# Fitting an antibody to an F5/8 type C domain

How does an antibody grip a surface made mostly of loops, where aromatic rings, exposed backbone and charges of both signs lie close together? Burying a ring is generally favorable, but burying a polar group costs it its water, and a new partner must repay that loss. This is the problem posed by our site, on an F5/8 type C domain-containing protein from Actinomycetes.

Target sequence: MALGRPTTASTYQSDGYGGCPCTPALATDGRNDTRWASTWADPQWLQVDLGSVRQLGHAQLVWESAYGKAYTIKVSDDGQNWRTAYATSSGDGGVDDFDLSASGRYVRLELTRRGTGYGYSLFHFGVHG

Starting antibody Fv: VH: QVQLVQSGAEVKKPGASVKVSCKASGYTDTYDEMHWVRQAPGQGLEWMGTIFINVGNTNYAQKFQGRVSMTRDTSTSTVYMELSSLRYEDTAVYYCARLMEPDLSLEVYTGGVTLAYWGQGTLVTVSS VL: QSVLTQPASVSGSPGQSITISCTGTSSNVGGLKYVSWYQQHPGKAPKLMIYEVSKRPSGVSSRFSGSKSGNTASLTISGLQAEDEADYYCFSPAGEYTMVFGGGTKLTVL

Folding the sequences together gives this model.
Amino acid sequence: MALGRPTTASTYQSDGYGGCPCTPALATDGRNDTRWASTWADPQWLQVDLGSVRQLGHAQLVWESAYGKAYTIKVSDDGQNWRTAYATSSGDGGVDDFDLSASGRYVRLELTRRGTGYGYSLFHFGVHG
Amino acid sequence: QVQLVQSGAEVKKPGASVKVSCKASGYTDTYDEMHWVRQAPGQGLEWMGTIFINVGNTNYAQKFQGRVSMTRDTSTSTVYMELSSLRYEDTAVYYCARLMEPDLSLEVYTGGVTLAYWGQGTLVTVSS
Amino acid sequence: QSVLTQPASVSGSPGQSITISCTGTSSNVGGLKYVSWYQQHPGKAPKLMIYEVSKRPSGVSSRFSGSKSGNTASLTISGLQAEDEADYYCFSPAGEYTMVFGGGTKLTVL
């Protein structure tokens, strides 16, 4: 349900590195060979507008090398009032799959601790019912 | 405290390979990478590459692509750098290095790839 | 040669201030805030002195400062002391997941 939806972020790496600009939309384009990449800082966020309030049962993150060690999935109906749907401080990179039990229109990935010294680099952010 | 302890000096012939180890201790490890840097006698520092220890991914400087291989053994907190097809100009001190730890008390942390912890260095001599 | 250009040598007298430059391009030094500086005494591993252009790690003297203008980063050492005699290297991204050192500058204290 996030595929092709409007996606925004706190920052992204523009041109000059490894195939960037690495814009937020590249995390939700359905490809695991394009990526969103942030600047080298904590915190960062990535947000998807699903278009309407949806029931959310599952999420997937497909990381490149520069993964998030600590992050929270938040959901909102109005983009202003947020509820926590998932949190971890032990992200290990690769593919993170987890269940959700939430509803919302806006889904925000809030990233607070990098696993590496580089900017977050995310091939795919998937959200499903 | 934090230490990176490297394997001892090596003498190799041209065409051989060398494998240098680097064992980390005392590091609380909030960042998942080890960097390798070398320095030929009388020369400057030269960045060789990085291994991301948890996932095993590597990135090498173009100069070493095809000759360098970095691996890890997470059970012993040890990283290896192997350089093959050795040449006379590969004579150098080889360092492993790790990043400065983030300040987790800050709401905003902008630190990046900054090499705060260094091994003692391993001299590799290539001579016939 | 390195894509980051440093002067080969700089000298100063005790008590003076000196500046070491590191000139790159808009793709590294100019466009990024990730320049760091390393001090190396003979026979020893490098020591981190400055990160993120101008920040000092804990335990580094406030006599060391960093700045950037355009494509040039600078390390300034004030109140020069004999123990500051060492080699100094800048360090910057060179591409995705790749880094590069400057060629190094030998500081002599006269």

Numbering is sequential along each chain. Binder residues carry VH or VL; all others belong to the target. Every structure and effect here comes from computational prediction, not measurement. Each variant is built on, and compared with, the best design so far, called the baseline.

## VH tyrosine 31 to phenylalanine, VH valine 113 to leucine

With both mutations adopted, the binder is predicted to bind more tightly. VH Phe31 lies against Arg114, Thr116 and Gly117, as the tyrosine did, while VH Leu113 keeps the valine's partners, Trp40, Gly117 and Tyr118. Shedding a hydroxyl and lengthening a hydrophobic side chain may improve the fit, but their contributions cannot be separated. This becomes the baseline.

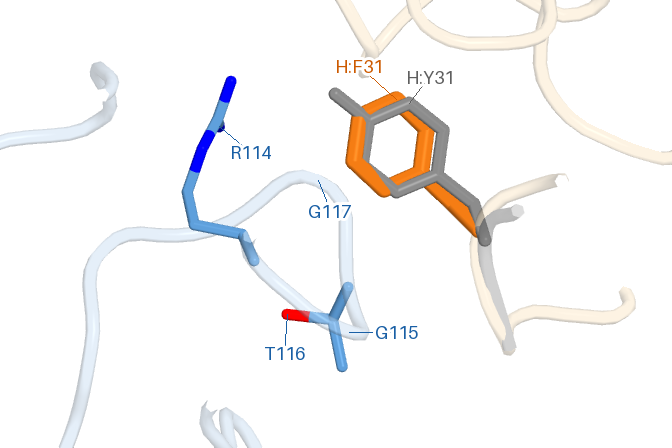
VH tyrosine 31 to phenylalanine beside Arg114 through Gly117, with the old side chain gray, the new one orange and target residues blue. The close-ups each come from a single predicted structure, whose polar contacts are dashed; the text follows the consensus of the predictions, so the two can differ.

## VH phenylalanine 31 to glutamine, VH valine 108 to histidine

Relative to the baseline, this pair makes the predicted interaction much weaker. VH Gln31 only grazes Lys69 and Gly115, giving up the ring's packing. VH His108 rests on Pro43, which the valine merely brushed. Losing the ring is a plausible cause, though histidine may contribute.

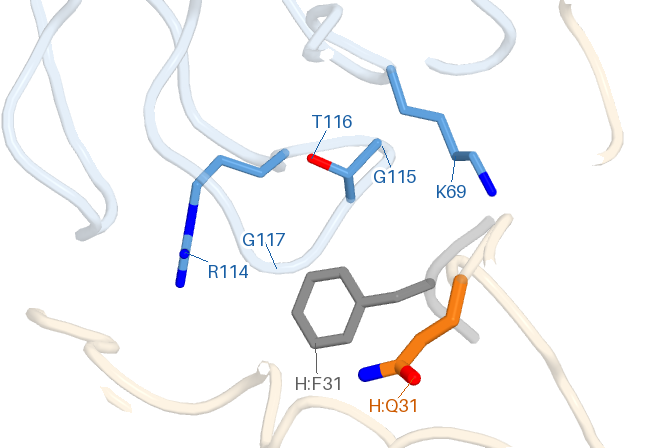
VH phenylalanine 31 to glutamine, with Lys69 and Arg114 through Gly117.

## VH leucine 113 to threonine

With this mutation in place, the binder falls far short of the baseline in the prediction. No reliable pose emerges, so new contacts cannot be read. Threonine is shorter and more polar than leucine, and probably suits the rings of Trp40 and Tyr118 poorly.

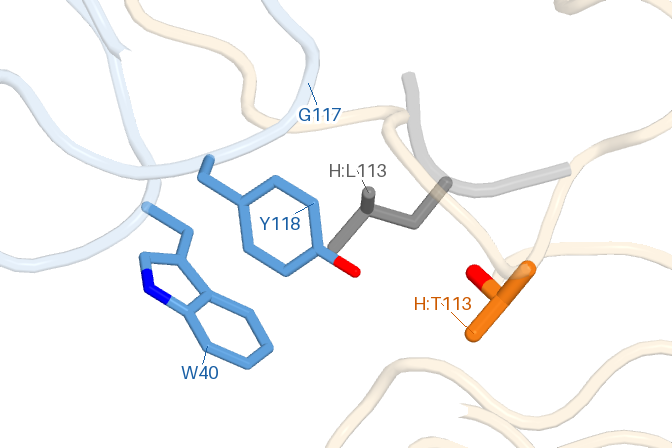
VH leucine 113 to threonine, overlaid on the baseline pose, with Trp40, Gly117 and Tyr118.

## VH phenylalanine 31 to leucine, VL tyrosine 97 to isoleucine

These mutations leave the modelled hold much looser. VH Leu31 still touches Arg114 and Thr116 but trades Gly117 for Gly115. VL Ile97 makes a backbone hydrogen bond to Tyr17, but loses the tyrosine's hydrogen bond to Glu64 and its packing against Glu64, Ser65 and Tyr118. Either missing ring could matter.

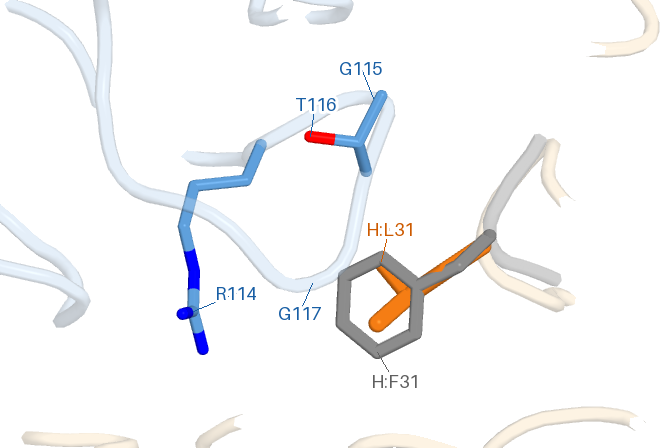
VH phenylalanine 31 to leucine, with Arg114 through Gly117.

## VH phenylalanine 31 to arginine, VH leucine 113 to valine

The computed verdict on this pair is a large setback. VH Arg31 hydrogen-bonds to the Thr116 backbone but brings positive charge close to Arg114. VH Val113 reaches only Tyr118. Since valine also reached Trp40 and Gly117 in the starting design, charge repulsion may be disturbing the wider fit.

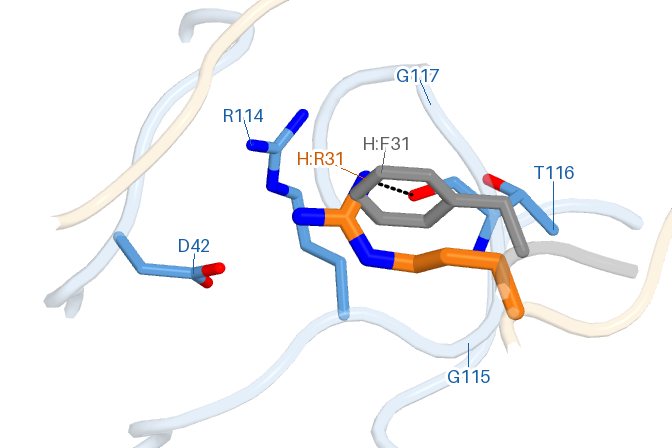
VH phenylalanine 31 to arginine, with Asp42 and Arg114 through Gly117.

## VH phenylalanine 52 to tyrosine

This mutation probably impairs binding, according to the prediction. VH Phe52 sits against Ser65, Thr116 and Tyr118, whereas tyrosine retains only Thr116. The added hydroxyl finds no hydrogen-bond partner on the target and may push the ring out of place.

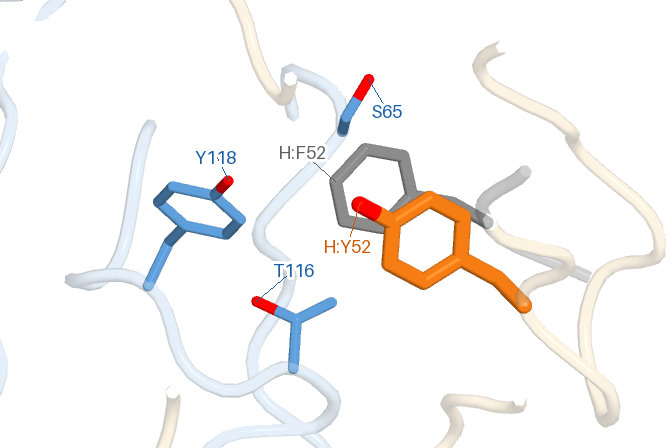
VH phenylalanine 52 to tyrosine, with Ser65, Thr116 and Tyr118.

## VH asparagine 54 to phenylalanine, VH tyrosine 109 to lysine

Carrying both mutations, the binder is expected to bind about as before. VH Phe54 leans on Asp92, abandoning the asparagine's hydrogen bond and packing with Tyr67. VH Lys109 keeps the backbone pairing with Asp42, loses the tyrosine's additional hydrogen bond there, and bonds to Arg114 through backbone. Both changes may be tolerated, or they may cancel. The baseline stays.

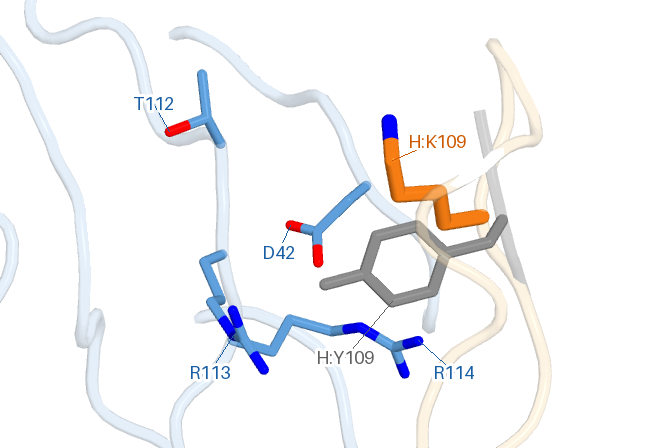
VH tyrosine 109 to lysine, with Asp42, Thr112, Arg113 and Arg114.

## VH tyrosine 109 to serine

Against the baseline, serine makes the predicted interaction stronger. The backbone pairing with Asp42 survives, the tyrosine's other contacts there disappear, and a backbone hydrogen bond to Arg114 forms. That bond also appears in variants that do not improve, so it is an incomplete explanation. Perhaps a small side chain lets the loop settle more comfortably. VH Ser109 joins the baseline.

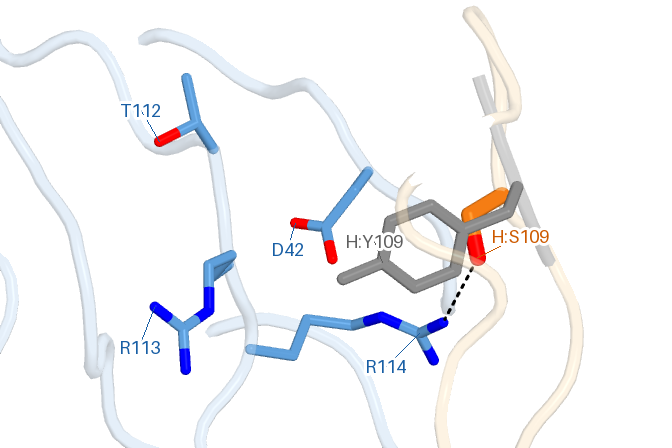
VH tyrosine 109 to serine, with Asp42, Thr112, Arg113 and Arg114.

## VH phenylalanine 52 to tyrosine, VL tyrosine 34 to valine

With these in place, the binder is predicted to underperform the baseline badly. VH Tyr52 again loses Ser65 and Tyr118. VL Val34 still touches Trp40 but lacks the hydroxyl to bond with its backbone. This probably adds to the penalty seen with VH Tyr52 alone.

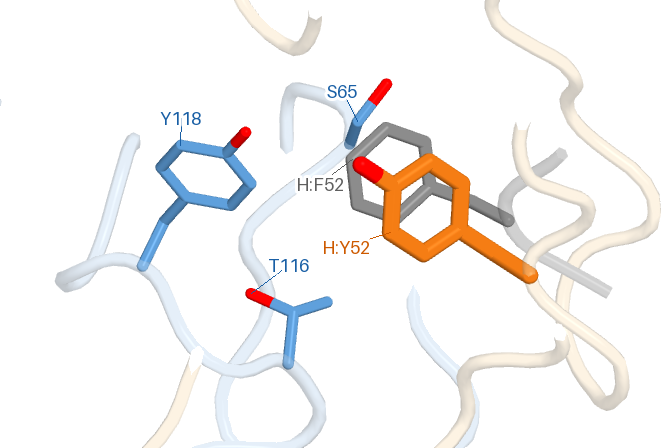
VH phenylalanine 52 to tyrosine, with Ser65, Thr116 and Tyr118.

## VH phenylalanine 31 to leucine, VH aspartate 32 to leucine

The paired leucines leave the computed grip looser. VH Leu31 has no persistent contact. VH Leu32 only skims Arg114 and Gly115, losing the aspartate's packing on Tyr67 and backbone pairing with Gly115. Hydrophobicity alone apparently cannot keep this loop seated.

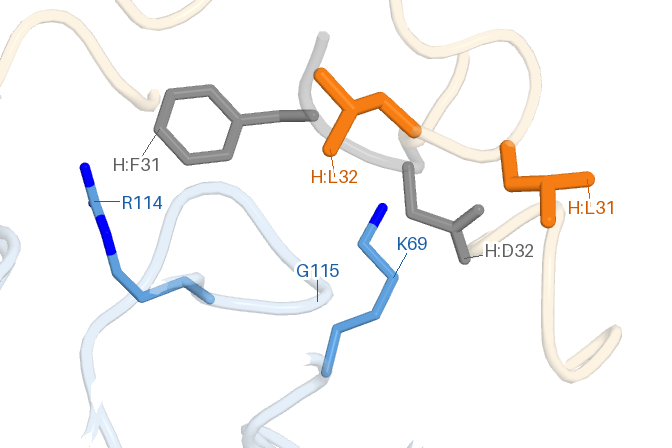
VH phenylalanine 31 and aspartate 32 to leucine, with the old binder overlaid on the new pose near Lys69, Arg114 and Gly115.

## VH valine 55 to lysine, VL glutamate 96 to tyrosine

In sum, this pair is a predicted improvement. Where valine touched only Gly93, VH Lys55 extends along Asp92, Gly93 and Gly94 and forms a salt bridge with Asp92. VL Glu96 had a salt bridge to Arg35 but sat near the like-charged Glu64. VL Tyr96 gives up that bridge, hydrogen-bonds to Glu64 and shifts its packing from Tyr17 to Gly18. Better charge matching is plausible at both positions, though neither is tested alone. Both enter the baseline.

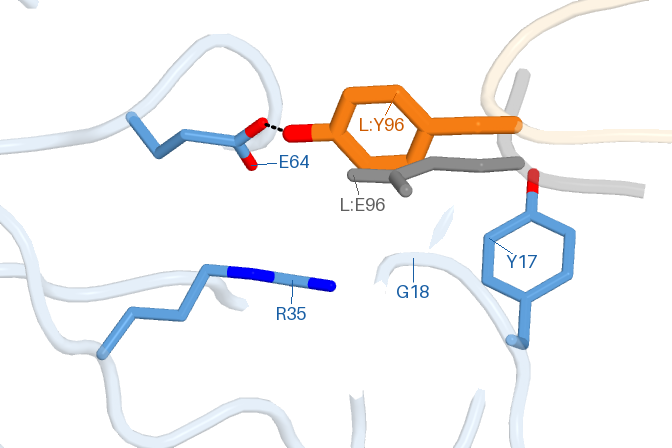
VL glutamate 96 to tyrosine, with Tyr17, Gly18, Arg35 and Glu64.

## VH aspartate 32 to phenylalanine, VH leucine 113 to asparagine

The prediction here is a severe impairment. VH Phe32 loses the backbone pairing with Gly115 and makes only glancing contacts. VH Asn113 has no stable partner where leucine met Trp40, Gly117 and Tyr118. This echoes the threonine result, although either mutation could be responsible.

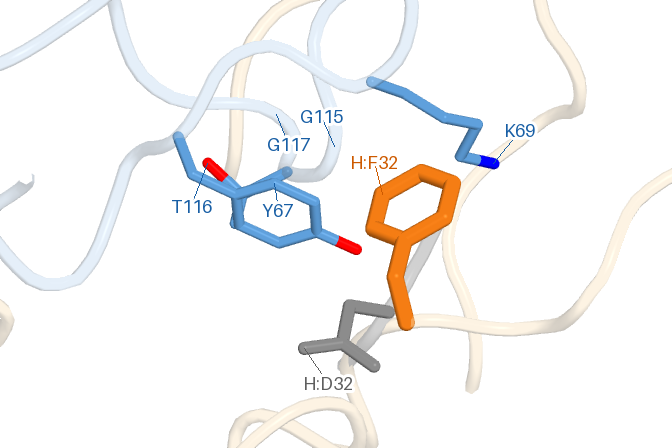
VH aspartate 32 to phenylalanine, with Tyr67, Lys69 and Gly115 through Gly117.

## VH aspartate 29 to glycine

After this mutation, predicted binding is essentially unchanged. The salt bridge and backbone hydrogen bond to Arg113 vanish, and VH Gly29 just brushes Lys69. VH Thr30 gains a backbone hydrogen bond to Lys69, which may compensate, or the bridge may simply be worth little. The baseline keeps aspartate.

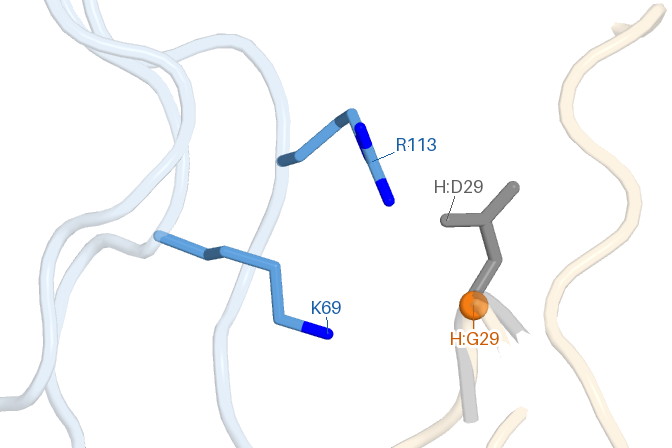
VH aspartate 29 to glycine, with Lys69 and Arg113.

## VH leucine 104 to phenylalanine

This mutation makes the modelled interaction neither clearly stronger nor weaker. Both side chains rest against Arg113, and the larger ring finds no further partner. The baseline keeps leucine.

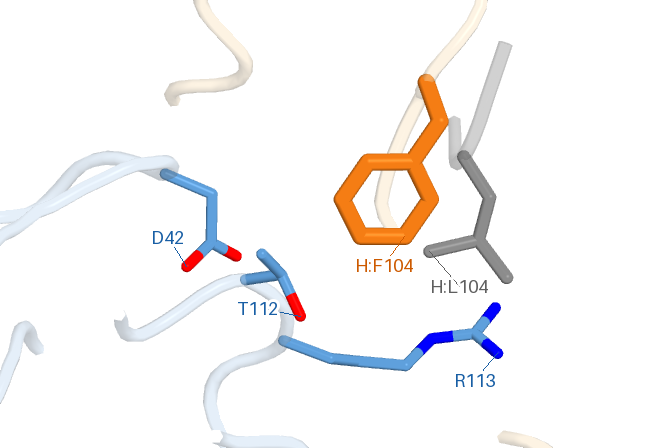
VH leucine 104 to phenylalanine, with Asp42, Thr112 and Arg113.

## What this target wants

The best design carries VH Phe31, VH Lys55, VH Ser109, VH Leu113 and VL Tyr96. It is predicted to bind far better than the start, with a confidently modelled interface.

Final sequence: VH: QVQLVQSGAEVKKPGASVKVSCKASGYTDTFDEMHWVRQAPGQGLEWMGTIFINKGNTNYAQKFQGRVSMTRDTSTSTVYMELSSLRYEDTAVYYCARLMEPDLSLEVSTGGLTLAYWGQGTLVTVSS VL: QSVLTQPASVSGSPGQSITISCTGTSSNVGGLKYVSWYQQHPGKAPKLMIYEVSKRPSGVSSRFSGSKSGNTASLTISGLQAEDEADYYCFSPAGYYTMVFGGGTKLTVL

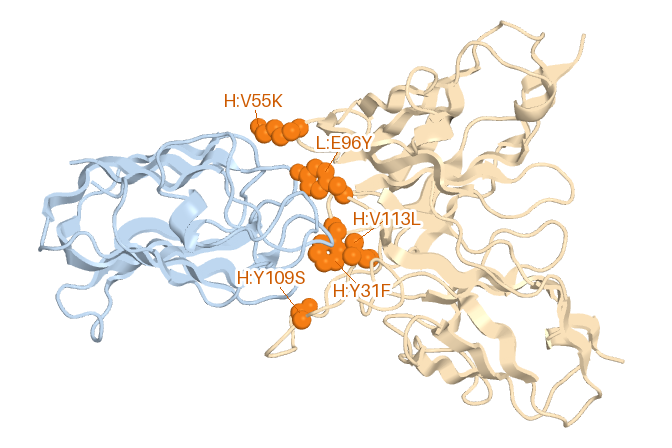
The final complex, with the target pale blue, the binder pale orange and side chains that differ from the start as orange spheres.

The predictions favor a hydrophobic center: leucine at VH 113 against Trp40 and Tyr118, and phenylalanine at VH 52 and VH 31 along the stretch from Arg114 to Tyr118. Around it, they favor a small serine at VH 109, whose backbone pairs with Asp42. On the evidence of paired mutations, they also favor VH Asp32 beside Gly115, VH Lys55 facing Asp92, and tyrosines that bond to Glu64 (VL 96 and VL 97) and the Trp40 backbone (VL 34). VH 29 and VH 104, both beside Arg113, appear more forgiving.

The predictions argue against polar residues at VH 113 and an added hydroxyl at VH 52. Less directly, they discourage losing the ring at VH 31, hydrophobic replacements at VH 32, and like charges beside Arg114 or Glu64.